Antibody replacements against a bacterial 5-hydroxyisourate hydrolase

The target is 5-hydroxyisourate hydrolase from Alphaproteobacteria, an enzyme of uric acid breakdown, and the sequence here may be one domain of it. The site is a stretch of beta strands with neighbouring loops, and the binder is an antibody Fv. All structures and binding effects described here are computed, and none is measured.

Target sequence: MGKLTTHVLDVAKGLPAAGLRLELFSLSEDNKTFITNQTTNKDGRCEQPLAQGDQFPKGIYQIEFNVGDYFKSGSAKLPGFLGIVPVQFFVENVEENYHVPLIVSPYSYSTYRGS

Starting design: VH: QVQLPESGPRLVKPSETLSLTCSVSGESISSSGYYWTWIRQHPGKGLEWIGNIDHKGTTYYSPSLKTRLTISIDTSKNQFYLRLNSATAADTAVYYCARLVNKEVQKRGRRKGTDVWGQGTTVTVSS VL: DIVMTQSPLSLPVTPGEPASISCRSSQSPLQSNGNSFSDWYLQKPGQSPQLLIYLNWHRASGVPDRFSGSGSGTYFTLKISRVEAEDVGVYYCMQSSPSSYTFGQGTKVEIK

Numbering is sequential along each chain, rather than by an antibody convention. At the start, the light chain supplies most of the interface. In CDR-L1, Asn33 hydrogen-bonds to target Gln55, Asn35 bonds to target Thr36 and Gln55, and Phe37 rests on target Phe34 and Thr36. CDR-L2 lies across target Arg21, Glu23, Phe34 and Asn37, while light framework Gly69 makes a backbone hydrogen bond to target Arg21. In CDR-H3, heavy Glu104 touches target Thr33 and heavy Arg110 forms a salt bridge with target Glu23.

Trial 1. Light L55M and N56Q change adjacent CDR-L2 residues. Leu55 sits against target Phe34 and has a backbone hydrogen bond to target Asn37, which light Asn56 just grazes. The prediction is a steep decline in affinity from the starting design. No reliable pose emerges, so there are no new contacts to read. Both side chains become longer and more flexible, which may spoil a close fit, but this trial cannot separate their effects.

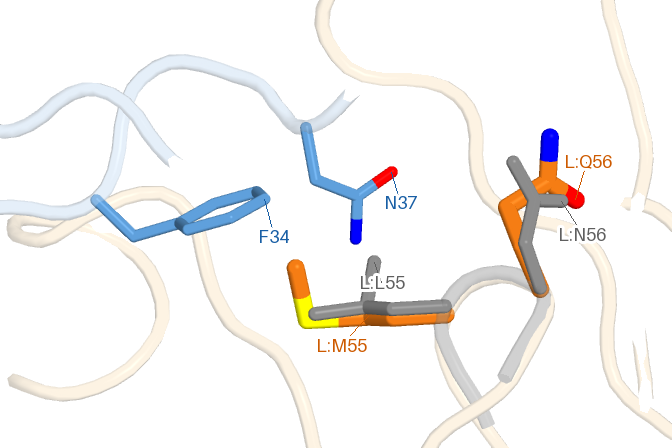
Light L55M and N56Q near target Phe34 and Asn37, with the variant superposed on the earlier pose, old side chains in gray, new ones in orange and target residues in blue. Here and below, any dashes link polar atoms that lie close in one sampled model; some don't hold up in repeat predictions, and the text doesn't count them.

Trial 2. Heavy K103Y and R108L remove positive charges from CDR-H3. Lys103 has no stable contact, and Arg108 only brushes target Lys32. With the starting design as baseline, the pair raises predicted affinity, and both replacements are carried forward. Tyr103 lightly touches target Phe34, while heavy Leu108 and Gln106 make main-chain hydrogen bonds with the backbone of target Asp30 and Lys32, respectively. The heavy Arg110 salt bridge and the heavy Glu104 contact with target Thr33 disappear. The loop seems to settle into a better backbone pairing, though neither replacement can take the credit alone.

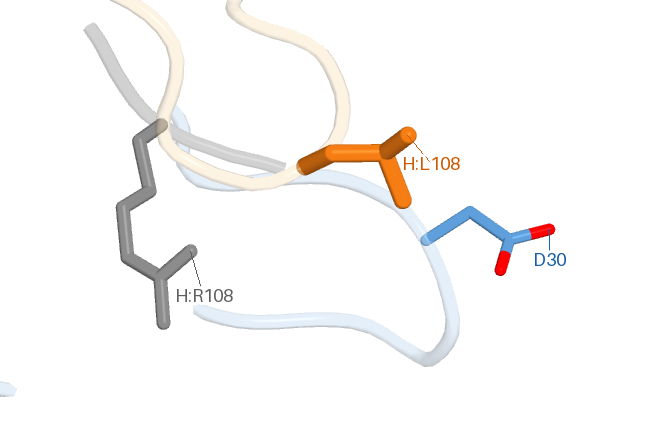
Heavy R108L beside target Asp30, with the old binder superposed on the new pose.

Trial 3. Heavy G113E puts an acidic side chain at a CDR-H3 position with no persistent target contact. The computed effect on binding is favorable, and this becomes the best design so far. Glu113 makes no lasting contact either, so the interface does not explain the gain. Replacing a glycine might restrict the loop's flexibility, but that is conjecture.

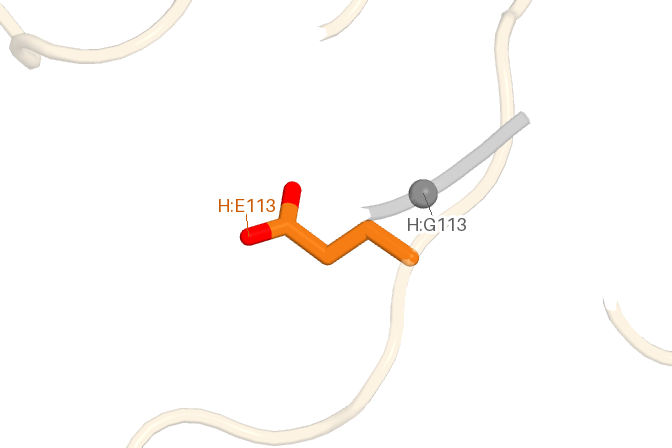
Heavy G113E, with no target residue near enough to be drawn.

Trial 4. Light F37V shrinks the CDR-L1 side chain that lies against target Phe34 and Thr36. Following this replacement, the target is expected to be bound far worse than by the best design so far. The variant has no dependable pose. Lost packing is a possible cause in this particular design, but without contacts to inspect it does not establish a general need for the ring.

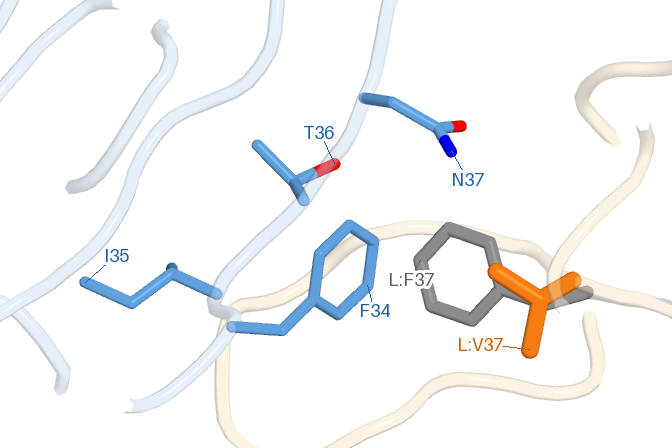
Light F37V near target Phe34, Ile35, Thr36 and Asn37, with the variant superposed on the earlier pose.

Trial 5. Light H58Y replaces the CDR-L2 histidine that both leans on target Glu23 and hydrogen-bonds to it. Given this change, we would expect greatly diminished binding. The complex cannot be placed with confidence. Tyrosine can also donate a hydrogen bond, but its hydroxyl lies farther out than histidine's ring nitrogens, so it probably cannot meet the carboxylate in the same way.

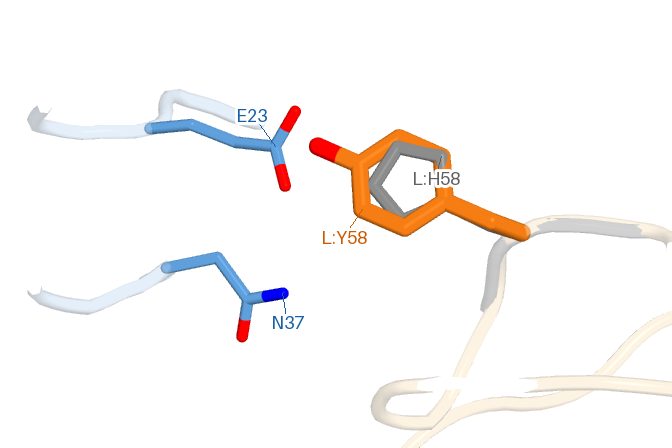
Light H58Y near target Glu23 and Asn37, with the variant superposed on the earlier pose.

Trial 6. Heavy L108V comes with light L55R. Heavy Leu108 pairs with the backbone of target Asp30 and contacts Asp30 and Asn31; light Leu55 still meets target Phe34 and Asn37. In short, the prediction is worse binding, and neither is kept. Val108 and Arg55 retain those contacts, and Arg55 adds a salt bridge to target Glu23. Heavy Val105 picks up target Thr33, while heavy Glu104 loses its packing against target Phe34. The salt bridge may not repay the cost of placing a charge beside an aromatic ring, although the valine could also contribute.

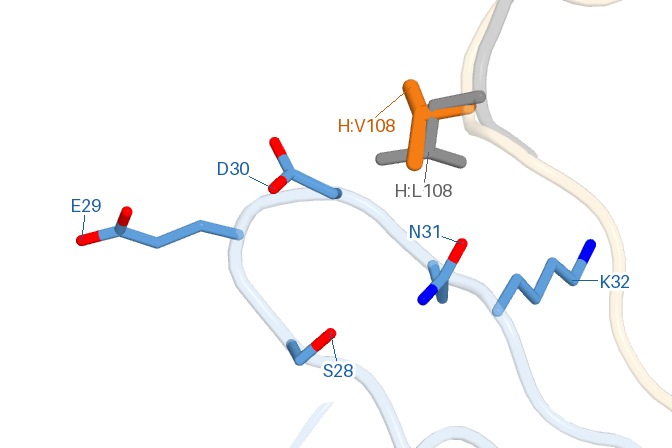
Heavy L108V beside target Ser28, Glu29, Asp30, Asn31 and Lys32.

Trial 7. Heavy E104D and light F37Y alter residues that share target Phe34. Heavy Glu104 pairs with its backbone and rests against it, and light Phe37 covers it along with target Thr36. Predicted affinity falls far below that of the best design so far, and no credible pose remains. Aspartate draws the negative charge closer to the main chain and tyrosine adds a hydroxyl. Either could disturb this patch.

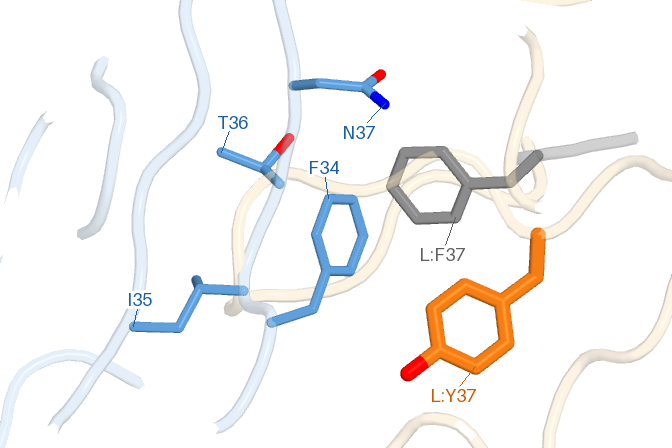
Light F37Y near target Phe34, Ile35, Thr36 and Asn37, with the variant superposed on the earlier pose.

Trial 8. Light L55M returns on its own, replacing the leucine that contacts target Phe34 and bonds to target Asn37. Against the best design so far, it sharply lowers computed affinity. Met55 keeps these interactions, but light Phe37 loses touch with target Thr36. That small shift hardly accounts for so large a drop. Since both methionine and arginine appear in poorer variants, leucine's compact, branched shape probably matters here.

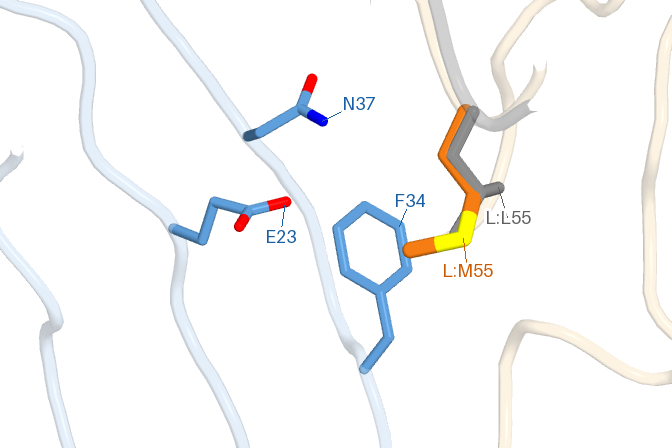
Light L55M with target Glu23, Phe34 and Asn37.

Trial 9. Heavy E104F exchanges an acid for an aromatic ring at the position that lies against target Phe34 and pairs with its backbone. The modelled effect is favorable, and the replacement is carried forward. Phe104 makes the same contacts as the glutamate. A plausible reading is that Phe34 is better served by a neighbour that offers nonpolar surface without a carboxylate, which is costly to shield from water.

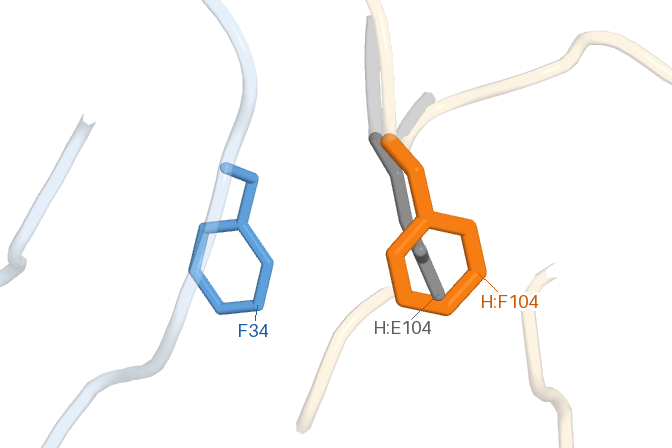
Heavy E104F beside target Phe34.

Trial 10. Light N33H and F37V change CDR-L1 together. Asn33 touches target Gln55 and has a backbone hydrogen bond to it, while Phe37 spans target Phe34 and Thr36. With this pair, the target is predicted to be bound better than by the best design so far, so both stay. His33 rests on Gln55 without the hydrogen bond, and Val37 keeps only Phe34. The same valine fared very badly in trial 4, so context matters. Light His33 may compensate, or heavy Phe104 may now cover Phe34 well enough to make the light-chain ring dispensable.

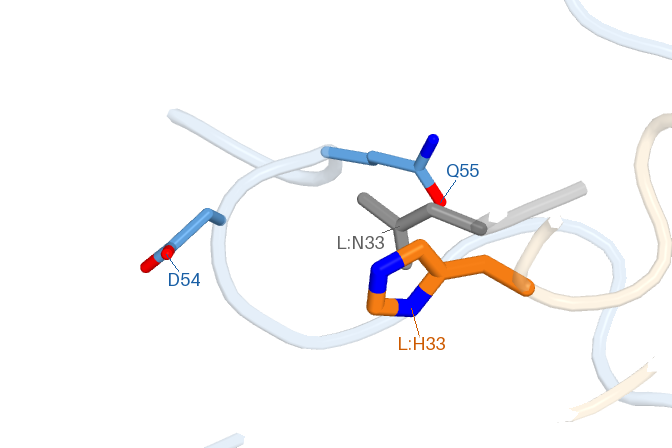
Light N33H near target Asp54 and Gln55.

Trial 11. Heavy F104K puts lysine in place of the ring that sits on target Phe34, where the main chains also pair. Here the calculation expects essentially unaltered binding, and phenylalanine remains. Lys104 preserves the backbone bond and the packing, presumably using its methylene groups. The gain in trial 9 therefore seems to owe more to removing the acid than to aromatic stacking.

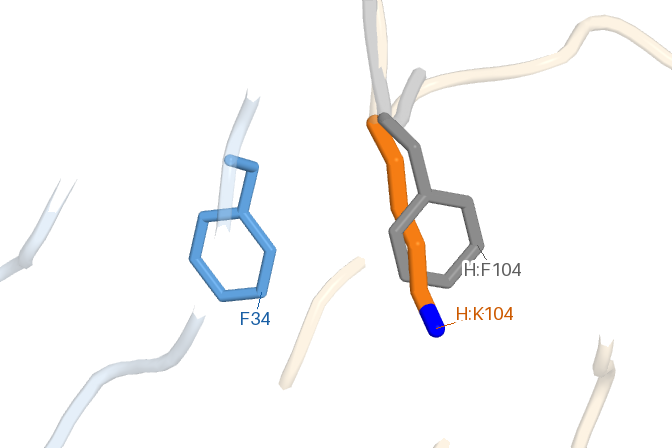
Heavy F104K beside target Phe34.

Trial 12. Heavy L108R restores the starting residue where leucine pairs with the backbone of target Asp30 and touches Asp30 and Asn31. The short version is that no real change in binding is predicted, and leucine stays. Arg108 holds on to Asp30 but gives up Asn31. Leucine, valine and arginine all support the main-chain bond, which suggests that this position works chiefly through its backbone.

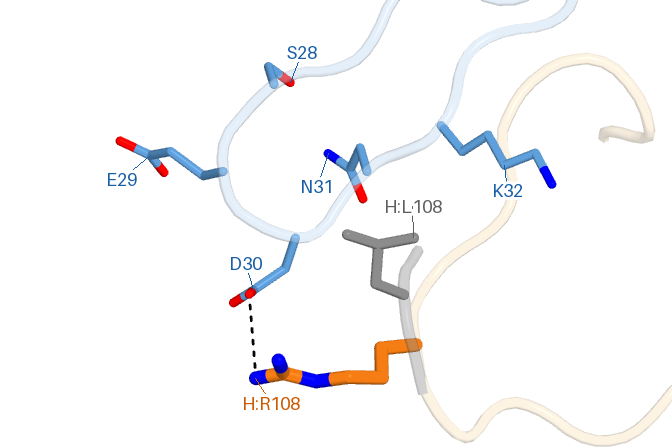
Heavy L108R beside target Ser28, Glu29, Asp30, Asn31 and Lys32.

Trial 13. Light W57Y replaces the CDR-L2 tryptophan spread over target Arg21, Asn37 and Gln38. Computed affinity shows a large decline from the best design so far. Tyr57 keeps Arg21 and Asn37, loses Gln38, and gains packing and a hydrogen bond with target Glu23. Light His33 also gains a bond to target Gln55. These polar additions apparently cannot substitute for the broad face of the indole.

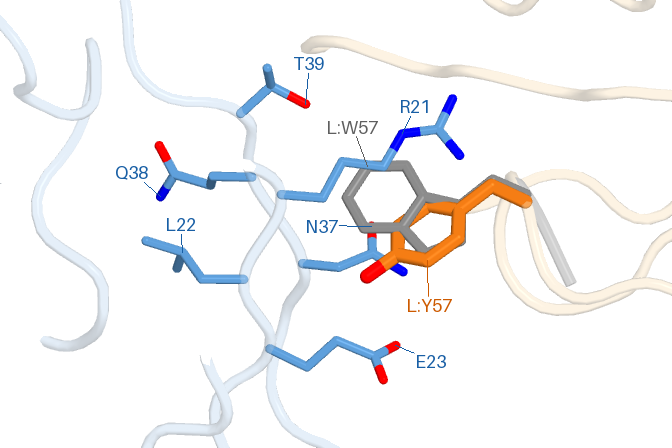
Light W57Y with target Arg21, Leu22, Glu23, Asn37, Gln38 and Thr39.

Trial 14. Light N35H changes a CDR-L1 residue that by now only skims target Ile35, Thr36 and Leu50. It leaves predicted affinity at about the baseline and is not adopted. His35 settles against Thr36 and hydrogen-bonds to it. The new bond may simply replace one with water, giving little net benefit.

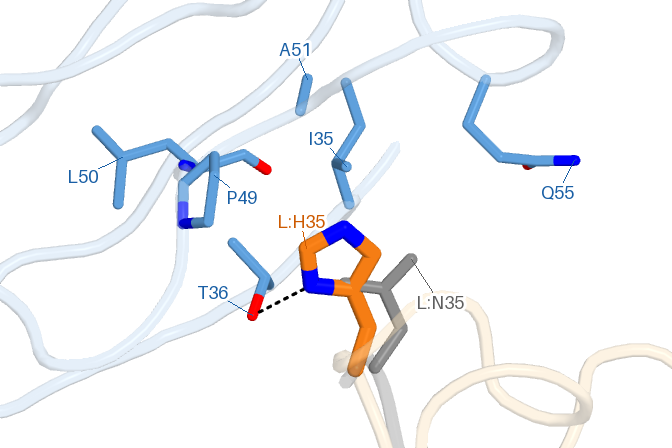
Light N35H with target Ile35, Thr36, Pro49, Leu50, Ala51 and Gln55.

Trial 15. Light N56L replaces the CDR-L2 asparagine that now hydrogen-bonds to target Asn37. The predicted effect on binding is strongly unfavorable. Leu56 still touches Asn37, but its side chain cannot form the bond, probably leaving the target's amide without a partner. Together with the glutamine variant in trial 1, where another change clouds the result, this points to a need for a short polar group.

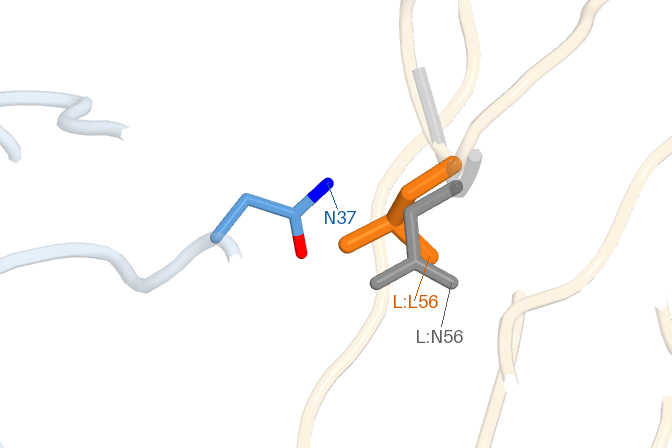
Light N56L beside target Asn37.

Trial 16. Light H33L and W57N replace the histidine resting on target Gln55 and the tryptophan covering target Arg21, Asn37 and Gln38. After these changes, the target is expected to be bound much more weakly than by the best design so far. Leu33 has no stable contact, and Asn57 touches Arg21 and bonds to Asn37 but misses Gln38. Light Asn35 gains packing on target Ile35, while light Gly69 loses its backbone bond to Arg21. Trial 13 makes the missing indole a likely cause, though the leucine may add to it.

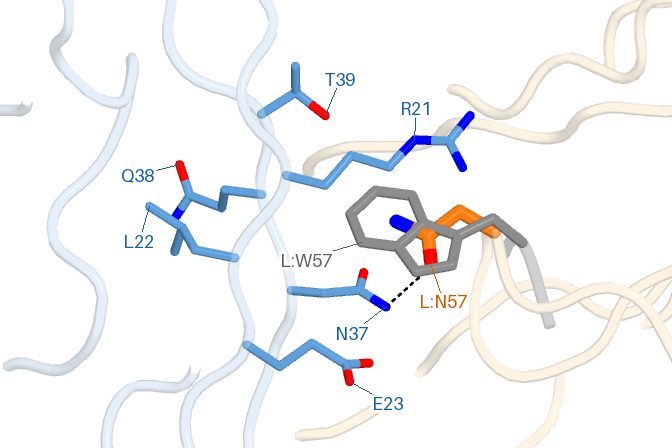
Light W57N with target Arg21, Leu22, Glu23, Asn37, Gln38 and Thr39.

Trial 17. Heavy Y103I replaces a tyrosine in only marginal contact with target Phe34. The expectation is roughly unchanged binding, and tyrosine is retained. Ile103 makes no persistent contact, so the ring's slight touch probably contributes little.

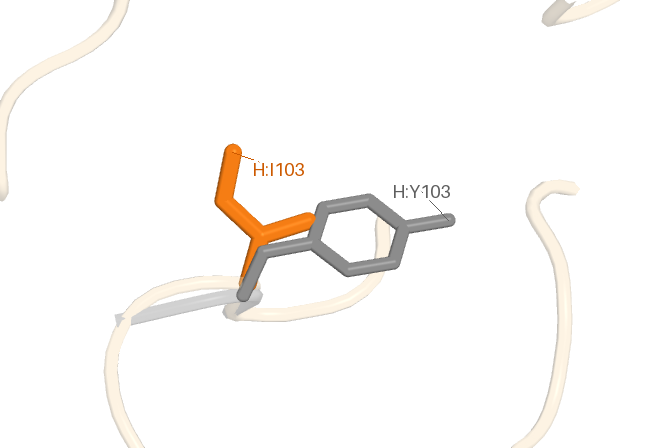
Heavy Y103I, with no target residue near enough to be drawn.

The best design overall is the one from trial 10, carrying heavy K103Y, E104F, R108L and G113E with light N33H and F37V. Its interface is modelled with confidence, and it is predicted to bind far better than the starting design.

Final design: VH: QVQLPESGPRLVKPSETLSLTCSVSGESISSSGYYWTWIRQHPGKGLEWIGNIDHKGTTYYSPSLKTRLTISIDTSKNQFYLRLNSATAADTAVYYCARLVNYFVQKLGRRKETDVWGQGTTVTVSS VL: DIVMTQSPLSLPVTPGEPASISCRSSQSPLQSHGNSVSDWYLQKPGQSPQLLIYLNWHRASGVPDRFSGSGSGTYFTLKISRVEAEDVGVYYCMQSSPSSYTFGQGTKVEIK

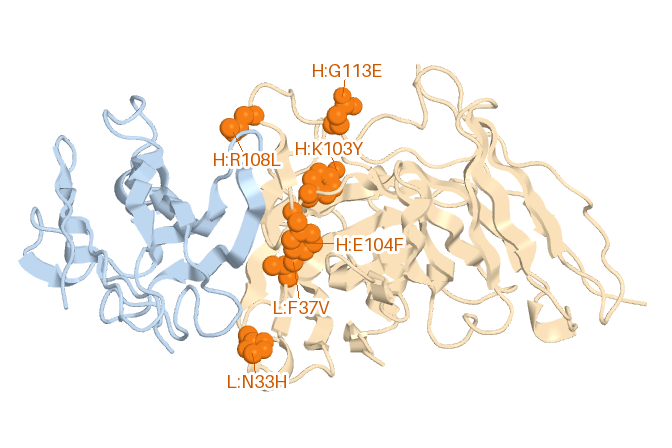
The whole final complex, with the target in pale blue, the binder in pale orange and side chains that differ from the start as orange spheres.

For this target, the predictions favor preserving CDR-L2: a branched leucine at light 55 against target Phe34, asparagine at light 56 bonding to target Asn37, tryptophan at light 57 across target Arg21, Asn37 and Gln38, and histidine at light 58 on target Glu23. Light Gly69 adds a backbone bond to target Arg21. In CDR-L1 they favor histidine at light 33 against target Gln55 together with valine at light 37 against target Phe34, though that valine depends on its context.

They also favor a CDR-H3 whose main chain pairs with target Phe34, Lys32 and Asp30 through heavy 104, 106 and 108. Side chains are freer here: heavy 104 takes phenylalanine or lysine, heavy 108 leucine or arginine, and heavy 103 tyrosine or isoleucine, while glutamate at heavy 113 helps for reasons the contacts do not reveal. The things to avoid are an acid at heavy 104, a smaller side chain at light 57, and trading the close fit of CDR-L2 for an extra hydrogen bond or salt bridge.